# Fitting an antibody to a monooxygenase surface

How does an antibody grip a surface where acidic, basic and greasy side chains lie close together? Covering nonpolar atoms is usually favorable, but any polar group buried with them loses its water and needs another partner. That was the problem posed by a patch of helix, loop and strand on an antibiotic biosynthesis monooxygenase from the Terrabacteria group.

The target, possibly one domain of the protein: MSEITVVATIHPKPGHADALIREMQANAANVHNEPGCLHYTYHRGIDDPDAIVVIERWASEAALQDHAAAPHMAAFSARAQEHRDAPADVVRYEMVPIDGDPAKSHF

The starting antibody's heavy and light variable domains: VH: EVQLQQFGAELVKPGASVKISCKASGYGYDYPNIDWVKQSHGKSLEWIGDIDGYNGKPVYNQKFKGKATLTVDKSSSTAYMELRSLTSEDTAIYYCARRYQGAFLHWGQGTSVTVSS VL: DIVMTQSPSSLSVSAGEKVTMSCKSSQSLFDSDKNKNYLAWYQQKPGQPPKLLISGASTRESGVPDRFTGSGSGTDFTLTISSVQAEDLAVYYCQNSLEKPATFGAGTKLELK

Folding the sequences together gives this model.
Amino acid sequence: MSEITVVATIHPKPGHADALIREMQANAANVHNEPGCLHYTYHRGIDDPDAIVVIERWASEAALQDHAAAPHMAAFSARAQEHRDAPADVVRYEMVPIDGDPAKSHF
Amino acid sequence: EVQLQQFGAELVKPGASVKISCKASGYGYDYPNIDWVKQSHGKSLEWIGDIDGYNGKPVYNQKFKGKATLTVDKSSSTAYMELRSLTSEDTAIYYCARRYQGAFLHWGQGTSVTVSS
Amino acid sequence: DIVMTQSPSSLSVSAGEKVTMSCKSSQSLFDSDKNKNYLAWYQQKPGQPPKLLISGASTRESGVPDRFTGSGSGTDFTLTISSVQAEDLAVYYCQNSLEKPATFGAGTKLELK
Repeated sequence: MSEITVVATIHPKPGHADALIREMQANAANVHNEPGCLHYTYHRGIDDPDAIVVIERWASEAALQDHAAAPHMAAFSARAQEHRDAPADVVRYEMVPIDGDPAKSHF
Repeated sequence: EVQLQQFGAELVKPGASVKISCKASGYGYDYPNIDWVKQSHGKSLEWIGDIDGYNGKPVYNQKFKGKATLTVDKSSSTAYMELRSLTSEDTAIYYCARRYQGAFLHWGQGTSVTVSS
Repeated sequence: DIVMTQSPSSLSVSAGEKVTMSCKSSQSLFDSDKNKNYLAWYQQKPGQPPKLLISGASTRESGVPDRFTGSGSGTDFTLTISSVQAEDLAVYYCQNSLEKPATFGAGTKLELK
């Protein structure tokens, strides 16, 4: 079973980025408690404060599918809907191994 | 709110095929697995298979290999099941459902398929 | 394939009575890595899709009344309704949620006298 890296690009409505981030932060503990959640962090653009990205690692495709179906994600989506222009853009990756410093080759 | 939308009825002749749909909505993005379940009148439930909403790869119950074909259209968030070579044994209600930790948390309303001469 | 066996096939009881129904699996549904029994219970009323009541053998889903209790482990599981209400008229199914293919019991039909 291969780990999956996800980069999710979030699309706030103009003026709603702060509110959307607060909803995301309020849901973070729920996501971190999911079996198979290895990493889940939020990132805001330095040059564009409306640019928001979620970087994720999941233990397996099954873990990612459970995340997508989780009741707390449905609840979050309902609260976040008024703050978003579009659904998130989700791209799935596998991490490419690097033969180097373990602390710098994995996140 | 997560919703799985199915249409209610199909009347088809033996030997024909039917393609039924399940549109997912009300959730973040659009790539959860969709499962399909058969229920013959007054009988239990049988899992047909599932399809990965992202890559379109299906997994079938061996009982339904050759009978059912699962596909997905990512642009419309719609999963499809085609049933071929229909016989009276295929008369049933066909549900789509979304799996969470092995169980089926959300269900469509079902599509009734009636195979009649 | 994991075979799911439910008993009895039907029950006829008066409102307010306690009801117990059994589900047995041909293989253990316990996952030692997750320390969890992967068994689900569903309620299906006439003309409706199944509704998930219990997951993980004993976890009541949101909105399910507390009169519904799931118990058991391994291969032997029980659904109990502590005080049957008129709206509990339904067929109840158990499901192997451990592995594919997902398999269901034949159901227990609950009727009120």

Numbering runs sequentially along each chain. Every structure and change in binding here was computed, not measured. Each mutant was built on, and compared with, the best design so far, called the template.

## 1. Heavy Tyr27 and Leu105

The antibody was modified through heavy tyrosine 27 to isoleucine and leucine 105 to tryptophan, and its predicted affinity fell. Tyr27 had grazed target Ala68 and Ser77, whereas isoleucine reached only Ser77. Tryptophan rested on target Pro71, as leucine had. These small differences did not reveal which change was responsible, and neither was kept.

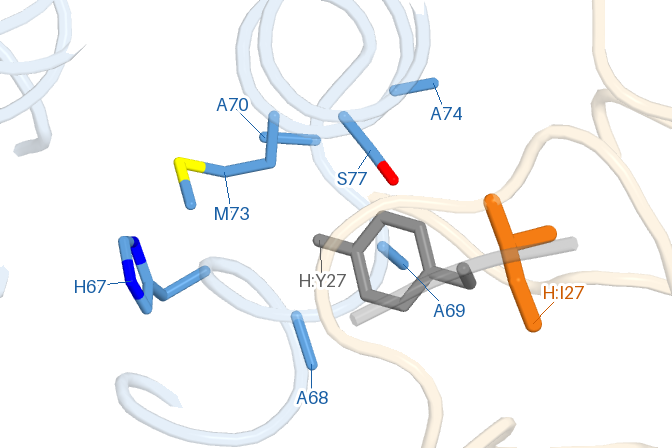
Heavy tyrosine 27 to isoleucine near target Ala68 and Ser77, with the old side chain gray, the new one orange and target residues blue. In every panel, a dashed line is a polar contact in that particular model; the text goes by what most predictions agree on, which may be fewer bonds.

## 2. Heavy Tyr100

As for heavy tyrosine 100 to lysine, this mutant was predicted to bind far more loosely. The tyrosine had lain against target Asp66, Ala69, Ala70 and Pro71, and without it no reliable binding arrangement emerged. Lysine could in principle pair with the aspartate, but a flexible, charged chain probably covered this mostly nonpolar patch poorly. Tyrosine stayed.

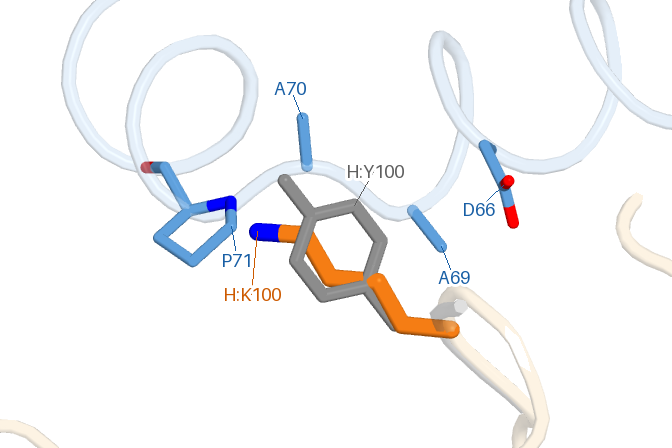
Heavy tyrosine 100 to lysine, laid onto the template's pose beside target Asp66, Ala69, Ala70 and Pro71.

## 3. Heavy Tyr29 and Tyr54

Introduced together, heavy tyrosine 29 to glycine and tyrosine 54 to leucine were roughly neutral for predicted binding. Glycine gave up the contact with target Pro87, while leucine kept target Arg92 and added Val90. Heavy Asn33 also gained a hydrogen bond to target Gln65. Losses and gains may have cancelled, and the template was unchanged.

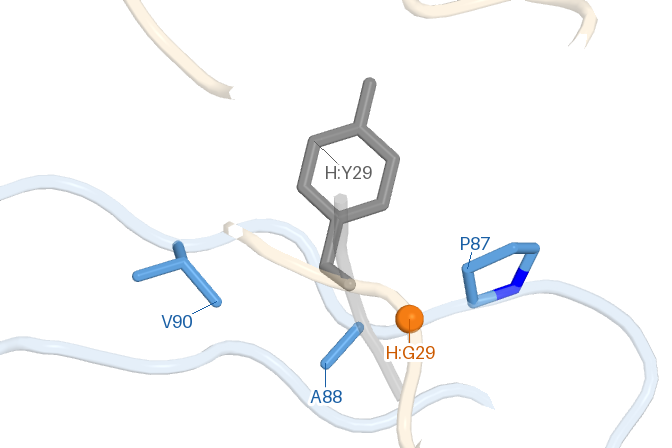
Heavy tyrosine 29 to glycine near target Pro87, Ala88 and Val90.

## 4. Heavy Tyr54 and Gln101

The mutant bearing heavy tyrosine 54 to leucine and glutamine 101 to leucine was predicted to engage the target about as tightly as the template. Leu54 again reached target Val90 and Arg92, and heavy Asn33 again gained its bond to target Gln65. Leu101 kept the backbone hydrogen bond to target Asp66 and leaned against that residue too. The extra contacts brought no clear benefit, so neither change was kept.

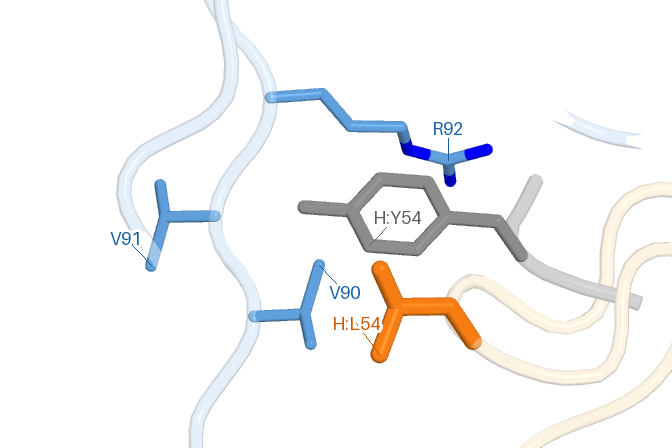
Heavy tyrosine 54 to leucine beside target Val90, Val91 and Arg92.

## 5. Heavy Asp52 and Tyr54

After heavy aspartate 52 to asparagine and tyrosine 54 to phenylalanine, the antibody was expected to bind more tightly. Asp52 had formed a salt bridge with target Arg92 but sat close to the like charge of target Glu61. Neutral asparagine gave up the bridge and hydrogen-bonded to Glu61, plausibly relieving repulsion. Phenylalanine covered target Val90 as well as Arg92. Both changes entered the template, their separate contributions unresolved.

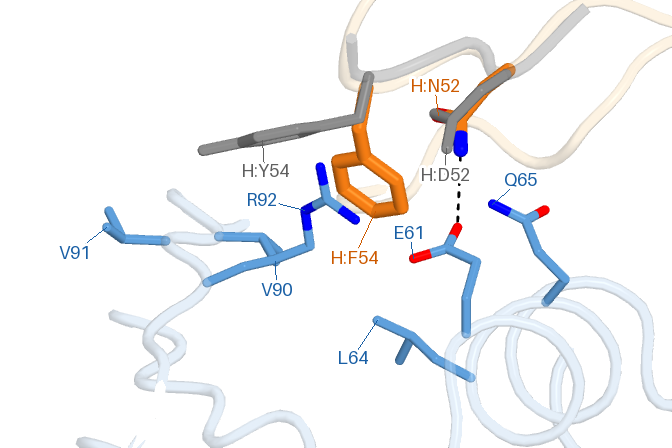
Heavy aspartate 52 to asparagine and tyrosine 54 to phenylalanine near target Glu61, Val90 and Arg92.

## 6. Heavy Tyr100 and Gln101

With heavy tyrosine 100 to valine and glutamine 101 to tyrosine, predicted binding became far weaker. In the template, Tyr100 covered target Asp66 and Ala69 through Pro71, while the Gln101 backbone bonded to Asp66. The mutant could not be placed with confidence. A ring next door apparently could not substitute for the one removed, and both changes were dropped.

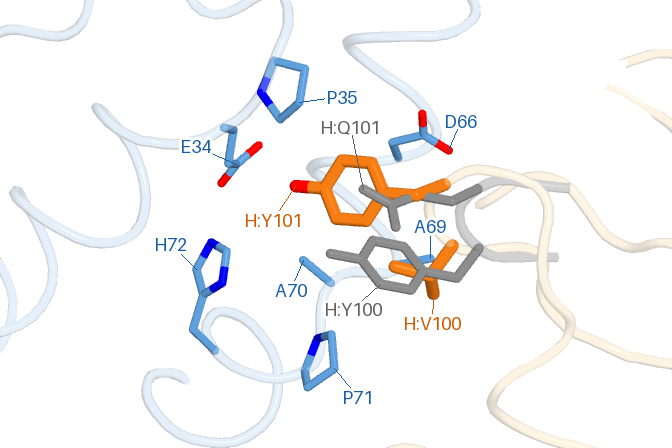
Heavy tyrosine 100 to valine and glutamine 101 to tyrosine near target Pro35, Asp66, Ala69 and Pro71.

## 7. Heavy Tyr29 and Tyr100

The template was altered through heavy tyrosine 29 to phenylalanine and tyrosine 100 to methionine, and its computed affinity fell sharply. Tyr29 had by now settled against target Met73, Ala88 and Val90, but the mutant's placement was too uncertain to compare contacts. Earlier results made the loss of heavy Tyr100 the likelier cause, although this pair did not isolate it. The template stood.

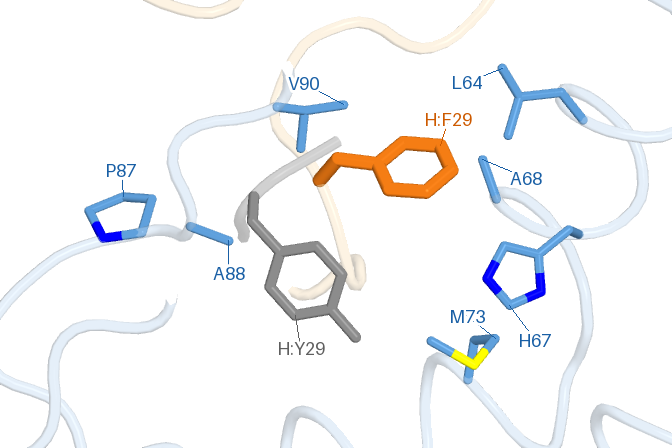
Heavy tyrosine 29 to phenylalanine among target Met73, Ala88 and Val90.

## 8. Heavy Tyr29 and Asn55

For heavy tyrosine 29 to leucine and asparagine 55 to phenylalanine, the prediction was much looser binding. Leu29 met target Ser77 instead of Met73, Ala88 and Val90. Phe55 pressed against target Arg92, which asparagine had only brushed, and the antibody shifted on the target. Either change could have disturbed the fit, and neither was retained.

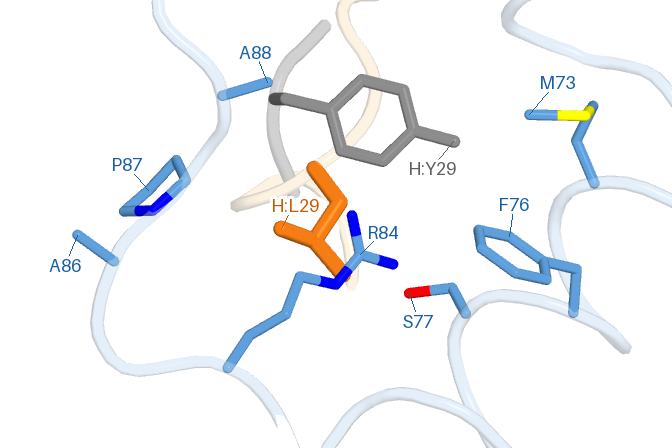
Heavy tyrosine 29 to leucine near target Met73, Ser77 and Ala88.

## 9. Heavy Gly28 and Asn33

Introduced into the template, heavy glycine 28 to tryptophan and asparagine 33 to histidine improved predicted binding. Glycine had merely skimmed target Arg84 and Pro87. Tryptophan nestled among target Ile10, Leu20, Met73, Phe76, Ser77, Ala80 and Arg84, its backbone hydrogen-bonding to Arg84. The backbones of heavy Gly26 and Tyr27 gained bonds to target Ser77 and Arg84 respectively, and heavy Val2 met target Ala74.

His33 still touched and hydrogen-bonded to target Gln65, though its backbone bond disappeared, as did a bond from heavy Arg98 to the target Ala68 backbone. Burying a large ring in a greasy pocket plausibly drove the gain, but the changes were not separated. Both were carried forward.

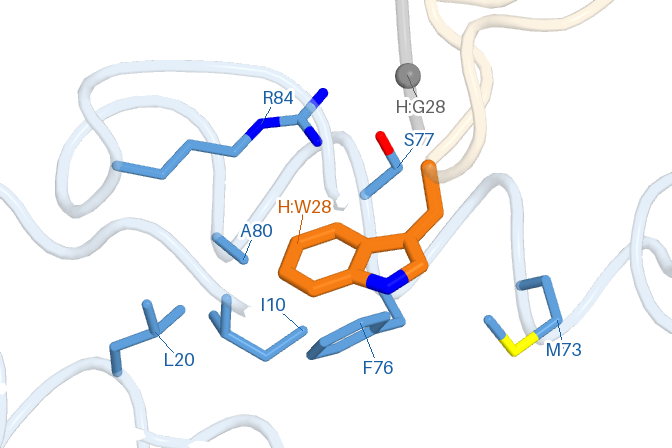
Heavy glycine 28 to tryptophan among target Ile10, Leu20, Met73, Phe76 and Arg84.

## 10. Heavy Pro32

The mutant bearing heavy proline 32 to alanine was modelled as engaging the target more tightly than the template. Proline had made no lasting contact, and alanine only grazed target Ala68. Heavy Arg99 replaced heavy His33 as a hydrogen-bond partner for target Gln65, while heavy Phe54 lost contact with target Leu64. Removing proline's backbone constraint may have let the loop settle differently. This became the template.

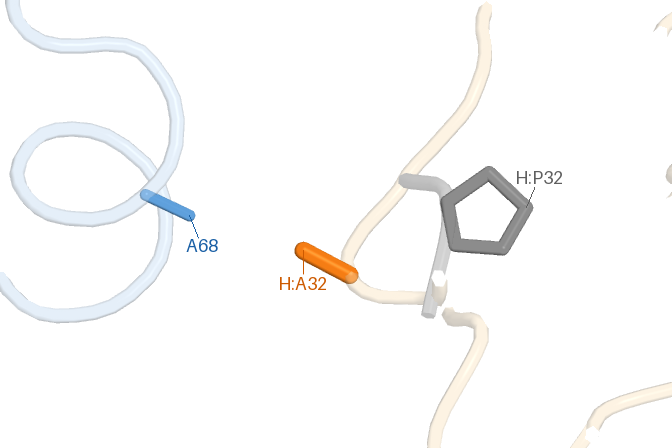
Heavy proline 32 to alanine beside target Ala68.

## 11. Heavy Arg98

After heavy arginine 98 to tyrosine, the antibody was expected to bind far more loosely. Tyrosine kept the contact with target Ala69 and added a hydrogen bond to the Ala68 backbone. However, the antibody moved, breaking the links from heavy Val2, Gly26 and Tyr27 to target Ala74, Ser77 and Arg84. The local gain seemingly came at the expense of the wider fit, so arginine stayed.

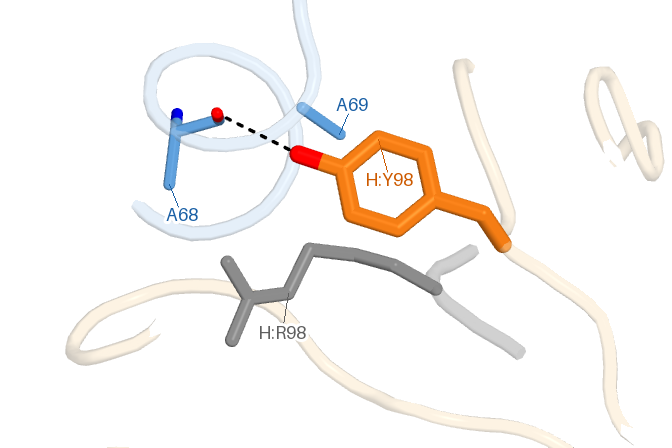
Heavy arginine 98 to tyrosine beside target Ala68 and Ala69.

## 12. Heavy His33 and light Lys34

With heavy histidine 33 to asparagine and light lysine 34 to glycine, predicted binding weakened. Asn33 regained its hydrogen bonds to target Gln65, and heavy Phe54 touched target Leu64 again, but heavy Arg99 lost its bond to Gln65. Neither residue at light position 34 made sustained contact. That pointed toward the heavy change without excluding an indirect light-chain effect. Both were discarded.

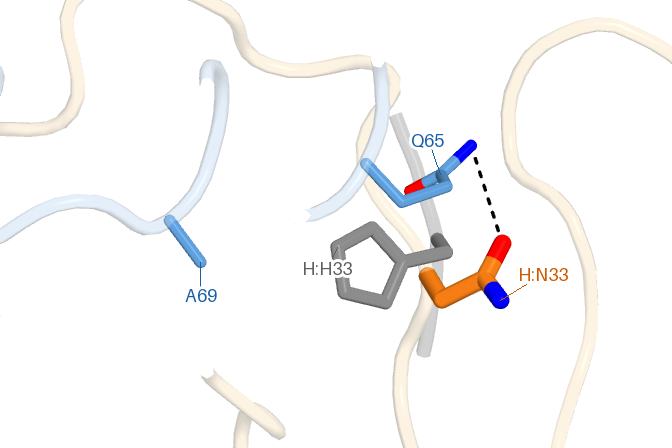
Heavy histidine 33 to asparagine near target Gln65 and Ala69.

## 13. Heavy Tyr29 and Gln101

The antibody was modified through heavy tyrosine 29 to isoleucine and glutamine 101 to tyrosine, and its predicted affinity dropped steeply. Ile29 held target Ala68 and Val90 but lost Ala88. Tyr101 kept the backbone bond to target Asp66 and added packing there, and heavy Phe54 reached target Leu64. Meanwhile, heavy Val2 left target Ala74, and heavy Tyr27 and Trp28 lost their backbone bonds to target Arg84. Those losses probably outweighed the additions, and the template remained.

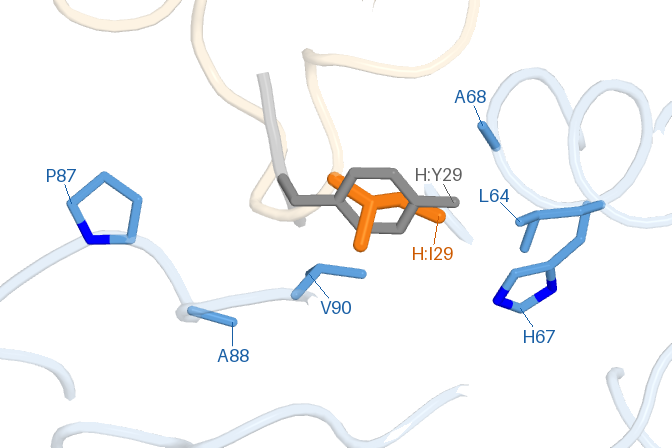
Heavy tyrosine 29 to isoleucine near target Ala68, Ala88 and Val90.

## 14. Heavy Phe54

As for heavy phenylalanine 54 to tyrosine, this mutant was predicted to bind far more loosely. The ring still lay on target Val90 and Arg92, and its hydroxyl bonded to the Val90 backbone. Heavy Arg98 also bonded to the target Ala68 backbone. Yet heavy Val2, Gly26 and Tyr27 lost their links to target Ala74, Ser77 and Arg84. Accommodating the hydroxyl may have strained the fit elsewhere. Phenylalanine was retained.

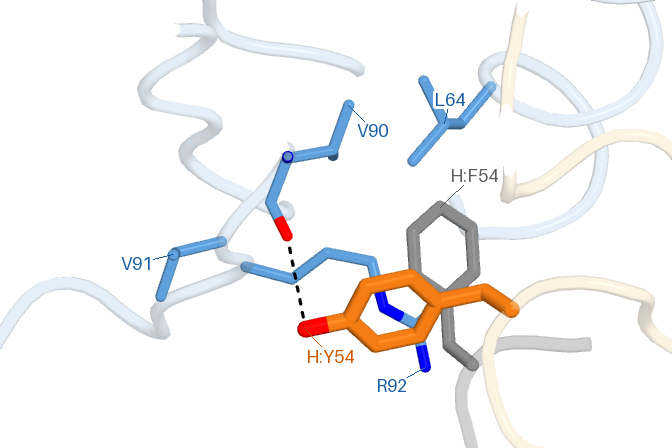
Heavy phenylalanine 54 to tyrosine beside target Leu64, Val90 and Arg92.

## 15. Heavy Leu105

Introduced alone, heavy leucine 105 to phenylalanine was a setback for predicted binding. Both side chains rested on target Pro71, so the contacts did not explain the result. Together with the first mutant's tryptophan, it hinted that bulky rings fitted poorly here. Leucine stayed.

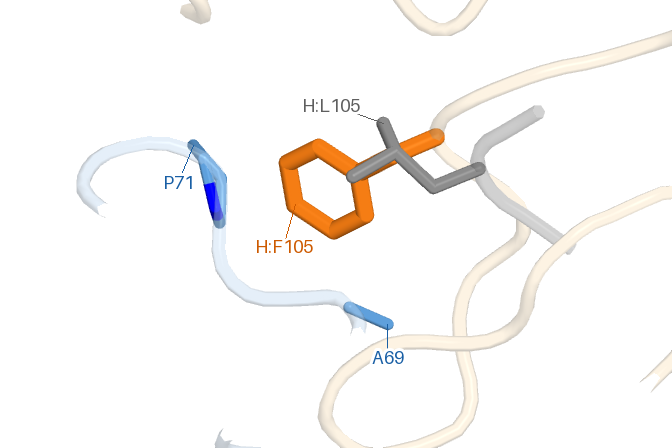
Heavy leucine 105 to phenylalanine near target Ala69 and Pro71.

## 16. Heavy His33 and Gln101

The mutant bearing heavy histidine 33 to asparagine and glutamine 101 to arginine was predicted to engage the target less tightly than the template. Arg101 kept the backbone bond to target Asp66 and reached target Pro35. As in mutant 12, Asn33 bonded to target Gln65, heavy Phe54 met target Leu64, and heavy Arg99 lost its Gln65 bond. The repetition cast suspicion on asparagine without isolating it. Neither change was kept.

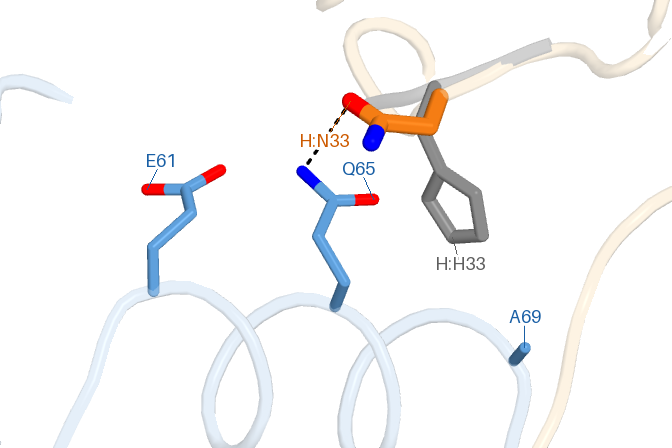
Heavy histidine 33 to asparagine near target Glu61, Gln65 and Ala69.

## 17. Heavy Tyr100

After heavy tyrosine 100 to threonine, the antibody was expected to bind far more weakly. No dependable placement was found. Short, branched threonine probably could not span target Asp66, Ala69, Ala70 and Pro71 as the ring had, and the template kept its tyrosine.

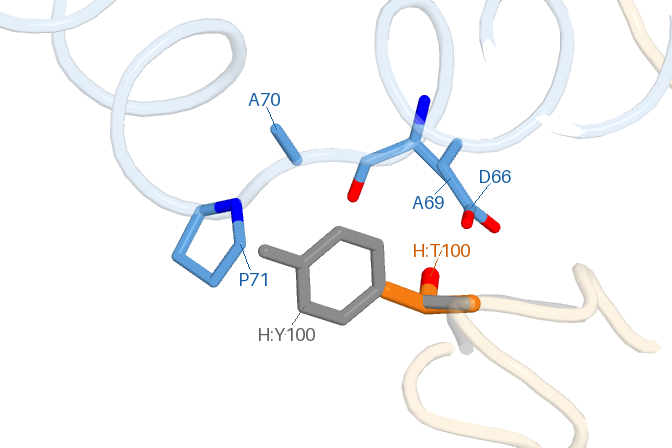
Heavy tyrosine 100 to threonine, laid onto the template's pose beside target Asp66, Ala69, Ala70 and Pro71.

## What this target wanted

The best design was mutant 10, carrying heavy Trp28, Ala32, His33, Asn52 and Phe54. Its interface was confidently modelled, and its predicted binding was far better than the starting antibody's.

Its sequence: VH: EVQLQQFGAELVKPGASVKISCKASGYWYDYAHIDWVKQSHGKSLEWIGDINGFNGKPVYNQKFKGKATLTVDKSSSTAYMELRSLTSEDTAIYYCARRYQGAFLHWGQGTSVTVSS VL: DIVMTQSPSSLSVSAGEKVTMSCKSSQSLFDSDKNKNYLAWYQQKPGQPPKLLISGASTRESGVPDRFTGSGSGTDFTLTISSVQAEDLAVYYCQNSLEKPATFGAGTKLELK

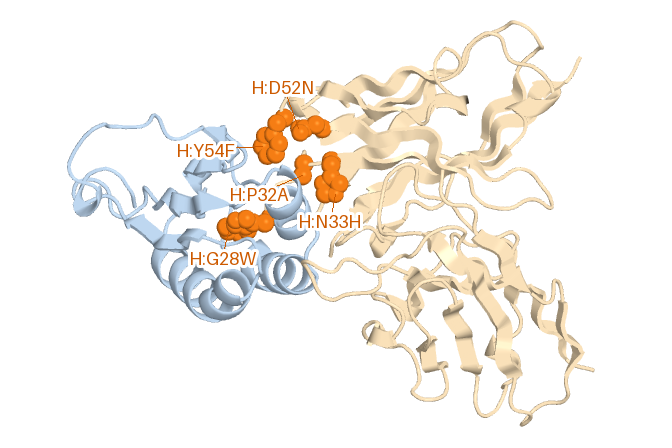
The final complex, with the target pale blue, the antibody pale orange and side chains that differ from the start as orange spheres.

The predictions favored an interface built around heavy-chain rings. Trp28 filled the pocket lined by target Ile10, Leu20, Met73 and Phe76. Phe54, free of a hydroxyl, covered target Val90 and Arg92. Tyr100 spanned target Asp66 and Ala69 through Pro71, and every mutant lacking it fared far worse, though no other ring was tried.

Around these, the favored heavy residues were neutral Asn52 beside target Glu61, His33 and Arg99 at target Gln65, Arg98 on target Ala69, aliphatic Leu105 on target Pro71, and alanine rather than proline at position 32. Heavy Tyr29 seemed dispensable at first, but later replacements, always paired with another change, fared badly.

The predictions argued against trading the overall fit for a local contact. Several mutants added a hydrogen bond or extra packing yet fared far worse, and they lost backbone bonds from heavy residues 26 to 28 to target Ser77 or Arg84. The favored design kept that network intact.